Q: Which surface of the type III secretion apparatus protein OrgA/MxiK, from Gammaproteobacteria, does this 69-residue minibinder cover?

The target sequence is: MNLTAKQFELFAGIMYDPLSYIHSSYPTLASTSDHSVWQKLANSKLINQYNLMTELDCPINSITEKIINYWHLLPRCALFLGYFYSRNSILLSENYYRLDKSLQAFLSLYPIVNINNDNQFQGVPPLTIGYHLLFHFISTISLALSQRFIFLFDIQMSQITLSDSPVLSHSLFLLVLNYAALTA

The starting design is: SKKPWEEMTPAERRQERLARRLLRRIFARYQAAQASGSPGRQSTLYRLIPLHYAAASDGELDAVERALN

Here is the predicted structure of the unmutated complex.
């Protein structure tokens, strides 16, 4: 494990303090006056309720380090990926010019990046597309991380199923992460 | 969910600082065990991380610290 102390704290928080990043749509224990007891009980309940793996099930490599370091940016990555995969409808609309410049630049890579069957997600909201792409990508790396990834989004997101999901390459993941970080 | 540093009482800030220092000590010992090729010690030290996050009192943090030594 080649993490800095700060990266290790981020990793430990992802694994054992899901309360710190869980989306507000999830039911959690009501807060009490003893915050440290409440935090302990709420996290313990989440770990047990969702049967979260208590140990990381993959080696820490360059891609896993990126997932850990930019954990809180993953919802933004999902949004960028969703716009990328629905880009034909976005490019034909006036909404393109309302996007952040980094997202506009990301979408302008169309002639360079070969995205198969971008009509495959017709009518699906961009965030939903990006969520499923990232969920499947992270699932190929670690069940422990993919179980926790769902907490970053509205609870209803995990209840939506897409019939077919293209494989998200490591290069596209790193590209979207860079553009999401630039606009953060 | 987590209270920002500026809203913490002095006692809460003290507990937060101690908890973070202990977590960094666990990490340092884990890295040392990894470098020395001691997988049994690595596993033992790794199991202290969830216990550290479950500790809600000075007494429970002290128990984690004793187990670290």
């Amino acid at each position: 494990m080649n993490l800095t102390a700060k990266q290790f704290e981020l990793f430990a928080g992802i694994m054992y303090d899901p309360l710190s990043y869980i989306h507000s749509s999830y039911p959690t224990l009501a807060s009490t006056s003893d915050h440290s007891v409440w935090q302990k009980l709420a996290n313990s309940k989440l770990i047990n309720q969702y049967n979260l793996m208590t140990e990381l099930d993959c080696p820490i490599n360059s891609i896993t380090e990126k997932i850990i370091n930019y954990w809180h940016l993953l919802p933004r990555c999902a949004l960028f990926l969703g716009y990328f995969y629905s880009r034909n409808s976005i490019l034909l609309s006036e909404n393109y010019y309302r996007l952040d410049k980094s997202l506009q630049a990301f979408l302008s890579l169309y002639p360079i990046v070969n995205i198969n069957n971008d009509n495959q997600f017709q009518g699906v909201p961009p965030l939903t597309i990006g969520y499923h792409l990232l969920f499947h990508f992270i699932s190929t790396i670690s069940l422990a991380l993919s179980q926790r990834f769902i907490f970053l989004f509205d609870i209803q997101m995990s209840q939506i199923t897409l019939s077919d999901s293209p494989v998200l390459s490591h290069s596209l993941f790193l590209l979207v992460l860079n553009y999401a970080a630039l606009t953060a | 969910s987590k209270k920002p540093w500026e809203e913490m009482t002095p006692a809460e800030r003290r507990q937060e600082r101690l908890a973070r220092r202990l977590l960094r000590r666990i990490f340092a010992r884990y890295q040392a065990a990894q470098a020395s090729g001691s997988p049994g010690r690595q596993s033992t030290l790794y199991r202290l991380i969830p216990l550290h996050y479950a500790a809600a009192s000075d007494g429970e943090l002290d128990a984690v610290e004793r187990a670290l030594n």

A: It mainly covers the target's N-terminal loop and the following helical stretch, which carries Phe8, Glu9, Ala12 and Tyr16, and it extends toward target Val37 and Glu55. The binder's first two helices supply most contacts. Structures and outcomes alike come from computational prediction, with no assay behind them.

Q: How does the first trial, A54L in helix 2, fare?

A: It is predicted to impair binding. Binder Ala54 only grazes target Lys40, and with leucine there the binder cannot be placed reliably. That faint contact doesn't explain the loss. The start remains the running best.

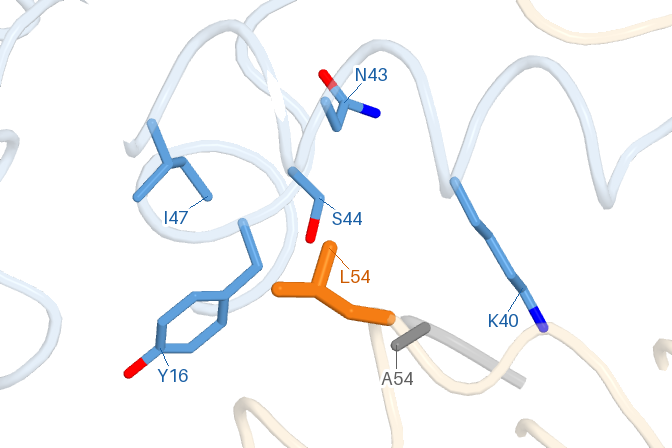
A54L, with the old side chain gray, the new one orange, and target residues including Tyr16, Lys40 and Ser44 blue. Dashes in these pictures mark polar contacts in a single prediction; only those that persist from model to model count as bonds in the text.

Q: What about A54E at the same position?

A: Predicted binding is about unchanged, so the replacement isn't kept. Glutamate, like alanine, merely brushes target Lys40, forming no salt bridge despite the opposite charges. Elsewhere, binder Arg20 loses its salt bridge to target Glu9, and binder Tyr53 its packing against target Gly13.

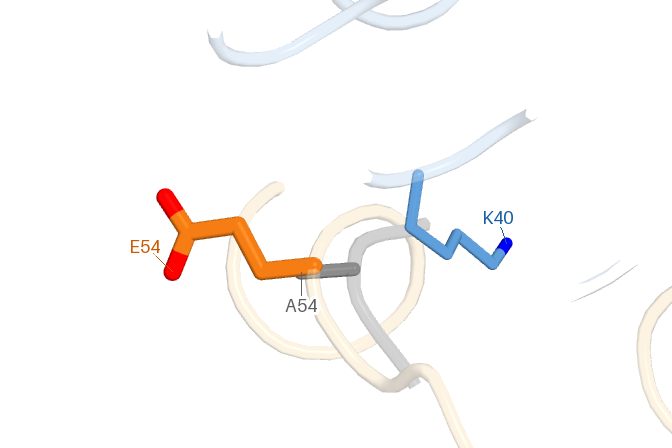
A54E beside target Lys40.

Q: What do K3T, R20N, Q34L and E60Q do together?

A: The predicted effect is negative, and the start stays. In helix 1, asparagine lacks the charge binder Arg20 offers target Glu9, and leucine cannot reproduce binder Gln34's hydrogen bond to the target Met1 backbone. Binder Lys3 and Glu60 have little target contact. The variant's placement is uncertain, and no single replacement can be blamed.

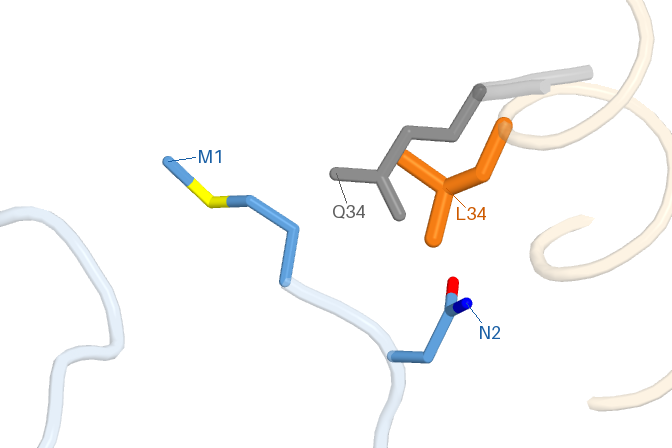
Q34L with target Met1 and Asn2.

Q: And F27L, in helix 1?

A: This variant is predicted to bind more weakly and is set aside. Binder Phe27 lies against target Leu3, Thr4, Ala5 and Phe8, where loop meets helix. Leucine yields no dependable structure; it may be too small to cover the patch the ring spans.

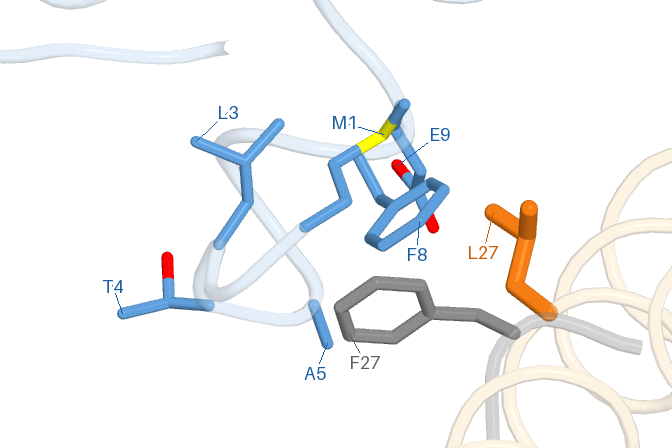
F27L among target Leu3, Thr4, Ala5 and Phe8.

Q: What happens with Q31L, one turn along?

A: It is predicted to impair binding, so glutamine stays. Binder Gln31 hydrogen-bonds to the backbone of target Leu3, which a leucine side chain cannot do. That may be the cause, though the new arrangement is unresolved.

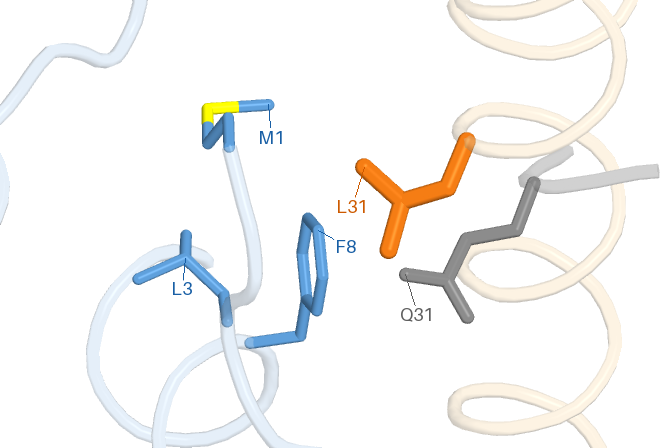
Q31L near target Met1, Leu3 and Phe8.

Q: How about A56L, in the loop after helix 2?

A: The predicted effect is negative, and alanine is retained. Binder Ala56 rests against target Val37. Leucine's contacts are uncertain, but a larger side chain may not fit here without shifting the binder.

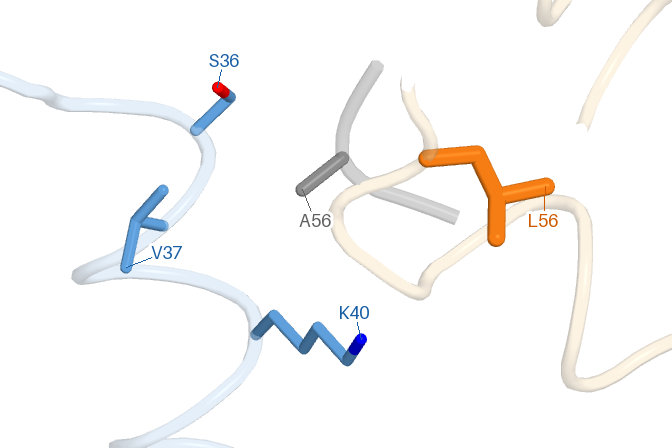
A56L with target Ser36, Val37 and Lys40, the variant laid onto the earlier design's pose.

Q: What comes of combining S1N, L23Y, I49W and A56Y?

A: The combination is predicted to bind more weakly and is dropped. In the start, binder Ser1 contacts target Leu19, binder Leu23 and Ile49 share target Phe8, and binder Ala56 meets target Val37. Three large rings could crowd the interface, but without a trustworthy structure that is conjecture.

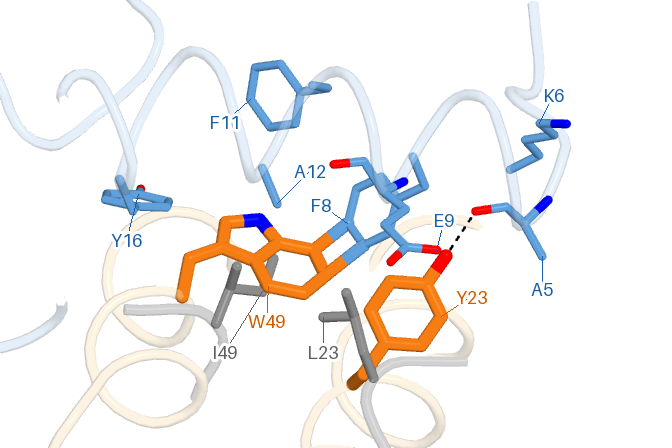
L23Y and I49W with target Phe8, Phe11, Ala12 and Tyr16.

Q: What does Y53L do in helix 2?

A: It is predicted to impair binding, so tyrosine stays. Binder Tyr53 spreads over target Ala12, Gly13, Tyr16 and Asp17 and hydrogen-bonds to the Gly13 backbone. Leucine has neither ring nor hydroxyl, which plausibly explains why this variant finds no clear placement.

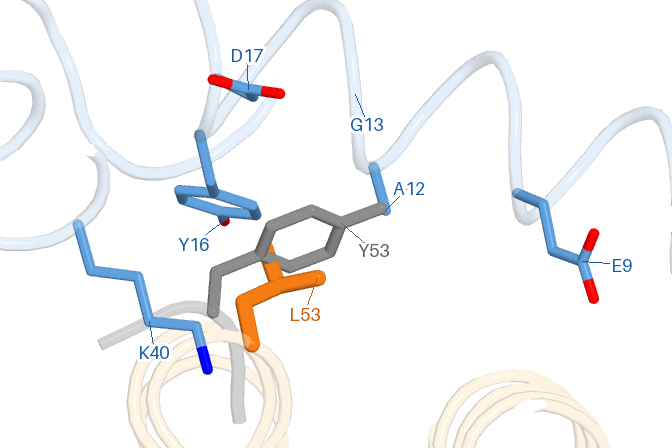
Y53L facing target Ala12, Gly13, Tyr16 and Asp17.

Q: And the trial with K2Y, R20W, R24W and Y30F?

A: Its predicted effect is negative, leaving the start as the running best. Binder Arg20 and Arg24 both form salt bridges with target Glu9, which tryptophan cannot. Binder Lys2 skims target His35, and binder Tyr30 leans on target Met1. Lost charge or added bulk could be responsible; the new contacts are unresolved.

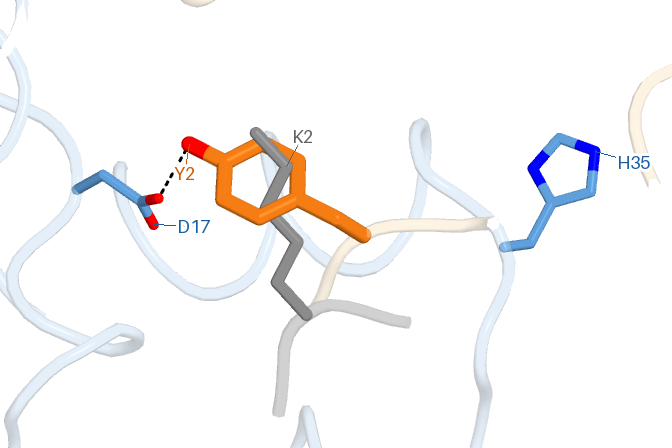
K2Y with target Asp17 and His35.

Q: How does the combination of R20V, F27L, P50R and E60H fare?

A: It is predicted to bind more weakly than the start and is not kept. It repeats F27L, already unfavorable alone, removes binder Arg20's charge, and replaces binder Pro50, which sits against target Tyr16. Binder Glu60 has no lasting partner on the target. With no reliable structure, the replacements cannot be judged separately.

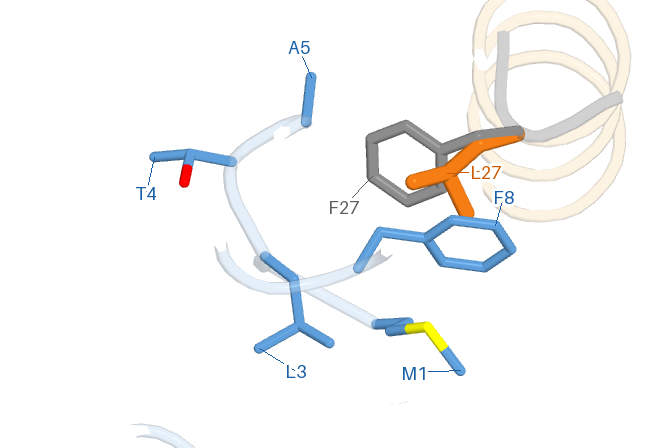
F27L with target Leu3, Thr4, Ala5 and Phe8, the variant laid onto the earlier design's pose.

Q: What about L23F, in helix 1?

A: This variant is predicted to bind far more tightly and becomes the running best. Binder Leu23 contacts only target Phe8, whereas phenylalanine also reaches target Glu9 and Ala12, suggesting that its ring covers this helix face better. Binder Ile26 now meets target Phe8, and binder Tyr30 gains packing and a hydrogen bond to the backbone at target Leu3, which binder Phe27 lets go. Both salt bridges to target Glu9 disappear, so they seem dispensable here.

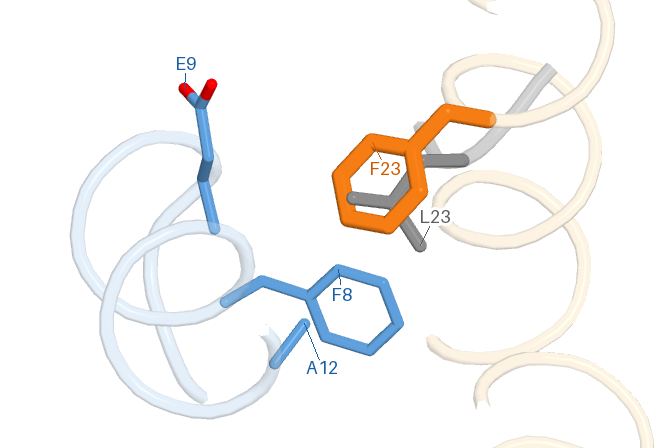
L23F with target Phe8, Glu9 and Ala12.

Q: From there, what do F23M, Y30Q, L45F and A54L do?

A: They are predicted to impair binding greatly, and none is kept. They remove the rings of binder Phe23 and Tyr30, both against target Phe8, enlarge binder Leu45 beside target Phe8 and Phe11, and repeat A54L. Disrupted packing around target Phe8 is a plausible cause, but the variant cannot be positioned with confidence.

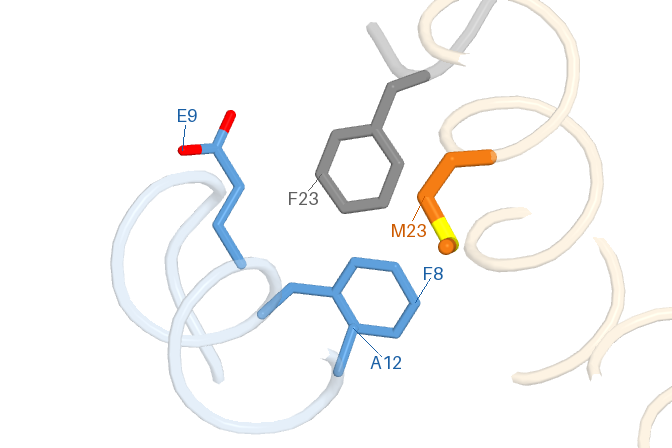
F23M with target Phe8, Glu9 and Ala12.

Q: What about F27Y, L45V, I49L and P50R?

A: Together they are predicted to improve binding, and all enter the running best. Binder Tyr27 keeps the ring's contacts with target Thr4, Ala5 and Phe8 and adds hydrogen bonds to the backbone of target Leu3 and Ala5, presumably through its hydroxyl. In the binder's helix 2, Val45 keeps target Phe8 but loses Phe11, Leu49 matches isoleucine's contacts, and Arg50 reaches target Thr54 as well as Tyr16. Elsewhere, several hydrogen bonds come and go, and binder Phe23 loses target Ala12. No replacement can be credited alone.

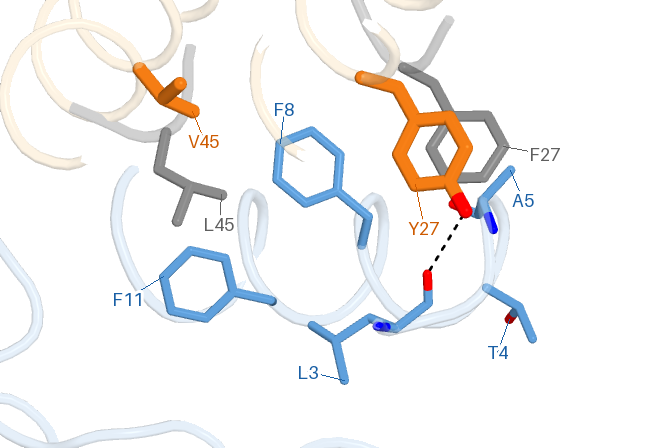
F27Y and L45V with target Leu3, Ala5, Phe8 and Phe11.

Q: How does Q31R fare?

A: The predicted effect is about neutral, so glutamine stays. Binder Gln31 now only grazes target Asn2; arginine lies more fully against it, with no evident benefit.

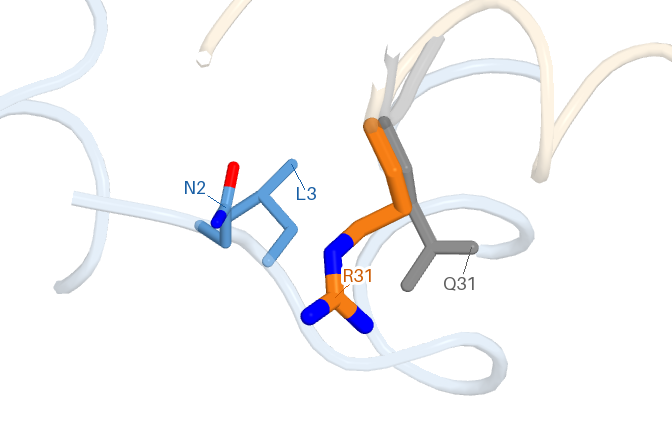
Q31R beside target Asn2 and Leu3.

Q: And S1K, Y27I, A54W and A56W?

A: This variant is predicted to bind far more weakly and is discarded. Binder Ile27 loses tyrosine's hydrogen bonds and its contact with target Thr4, while binder Ile26 and Tyr30 release target Phe8 and Leu3, respectively. Binder Trp54 gains a patch including target Tyr16, Asp17 and Lys40, binder Trp56 adds target Ser36, and binder position 1 stays marginal. The added contacts apparently fail to offset a loosened helix 1, though the causes aren't isolated.

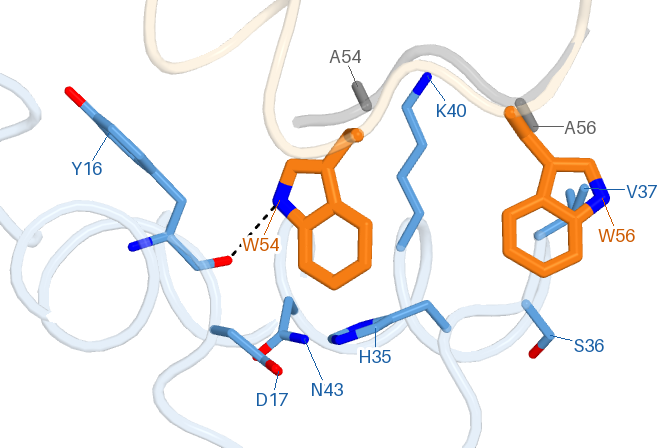
A54W and A56W with target Tyr16, Asp17, Ser36, Val37 and Lys40, the old binder laid onto the new pose.

Q: Which design is best overall?

A: The one carrying L23F, F27Y, L45V, I49L and P50R. Its modelled interface is confident, and it is predicted to bind far more tightly than the start.

Its sequence is: SKKPWEEMTPAERRQERLARRLFRRIYARYQAAQASGSPGRQSTVYRLLRLHYAAASDGELDAVERALN

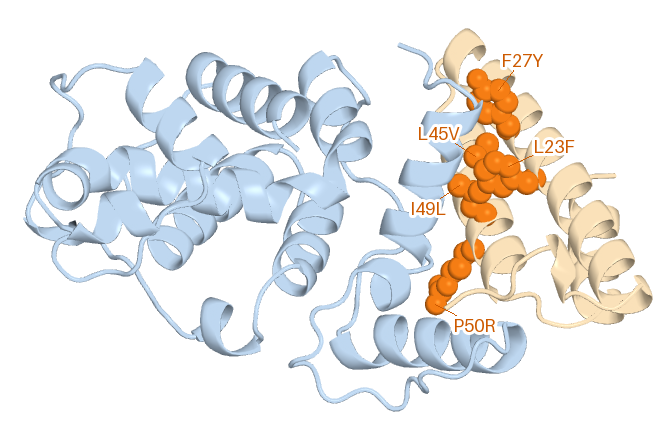
The final complex, with the target pale blue, the binder pale orange, and side chains that differ from the start as orange spheres.

Q: What does this target want from a binder?

A: The predictions favor hydrophobic cover for target Phe8 from binder positions 23, 26, 27, 30, 45 and 49, with phenylalanine at 23 the clearest gain. They favor a ring at 27, and side chains that hydrogen-bond to the target's N-terminal backbone, as binder Tyr27, Tyr30 and Gln34 do. Around target Tyr16, binder Tyr46, Leu49, Arg50 and Tyr53 carry the interface, and alanine suits binder positions 54 and 56. Salt bridges to target Glu9 appear optional. The predictions argue against leucine at binder positions 27, 31, 53, 54 or 56, and against assuming that more bulk or more contacts make a better design.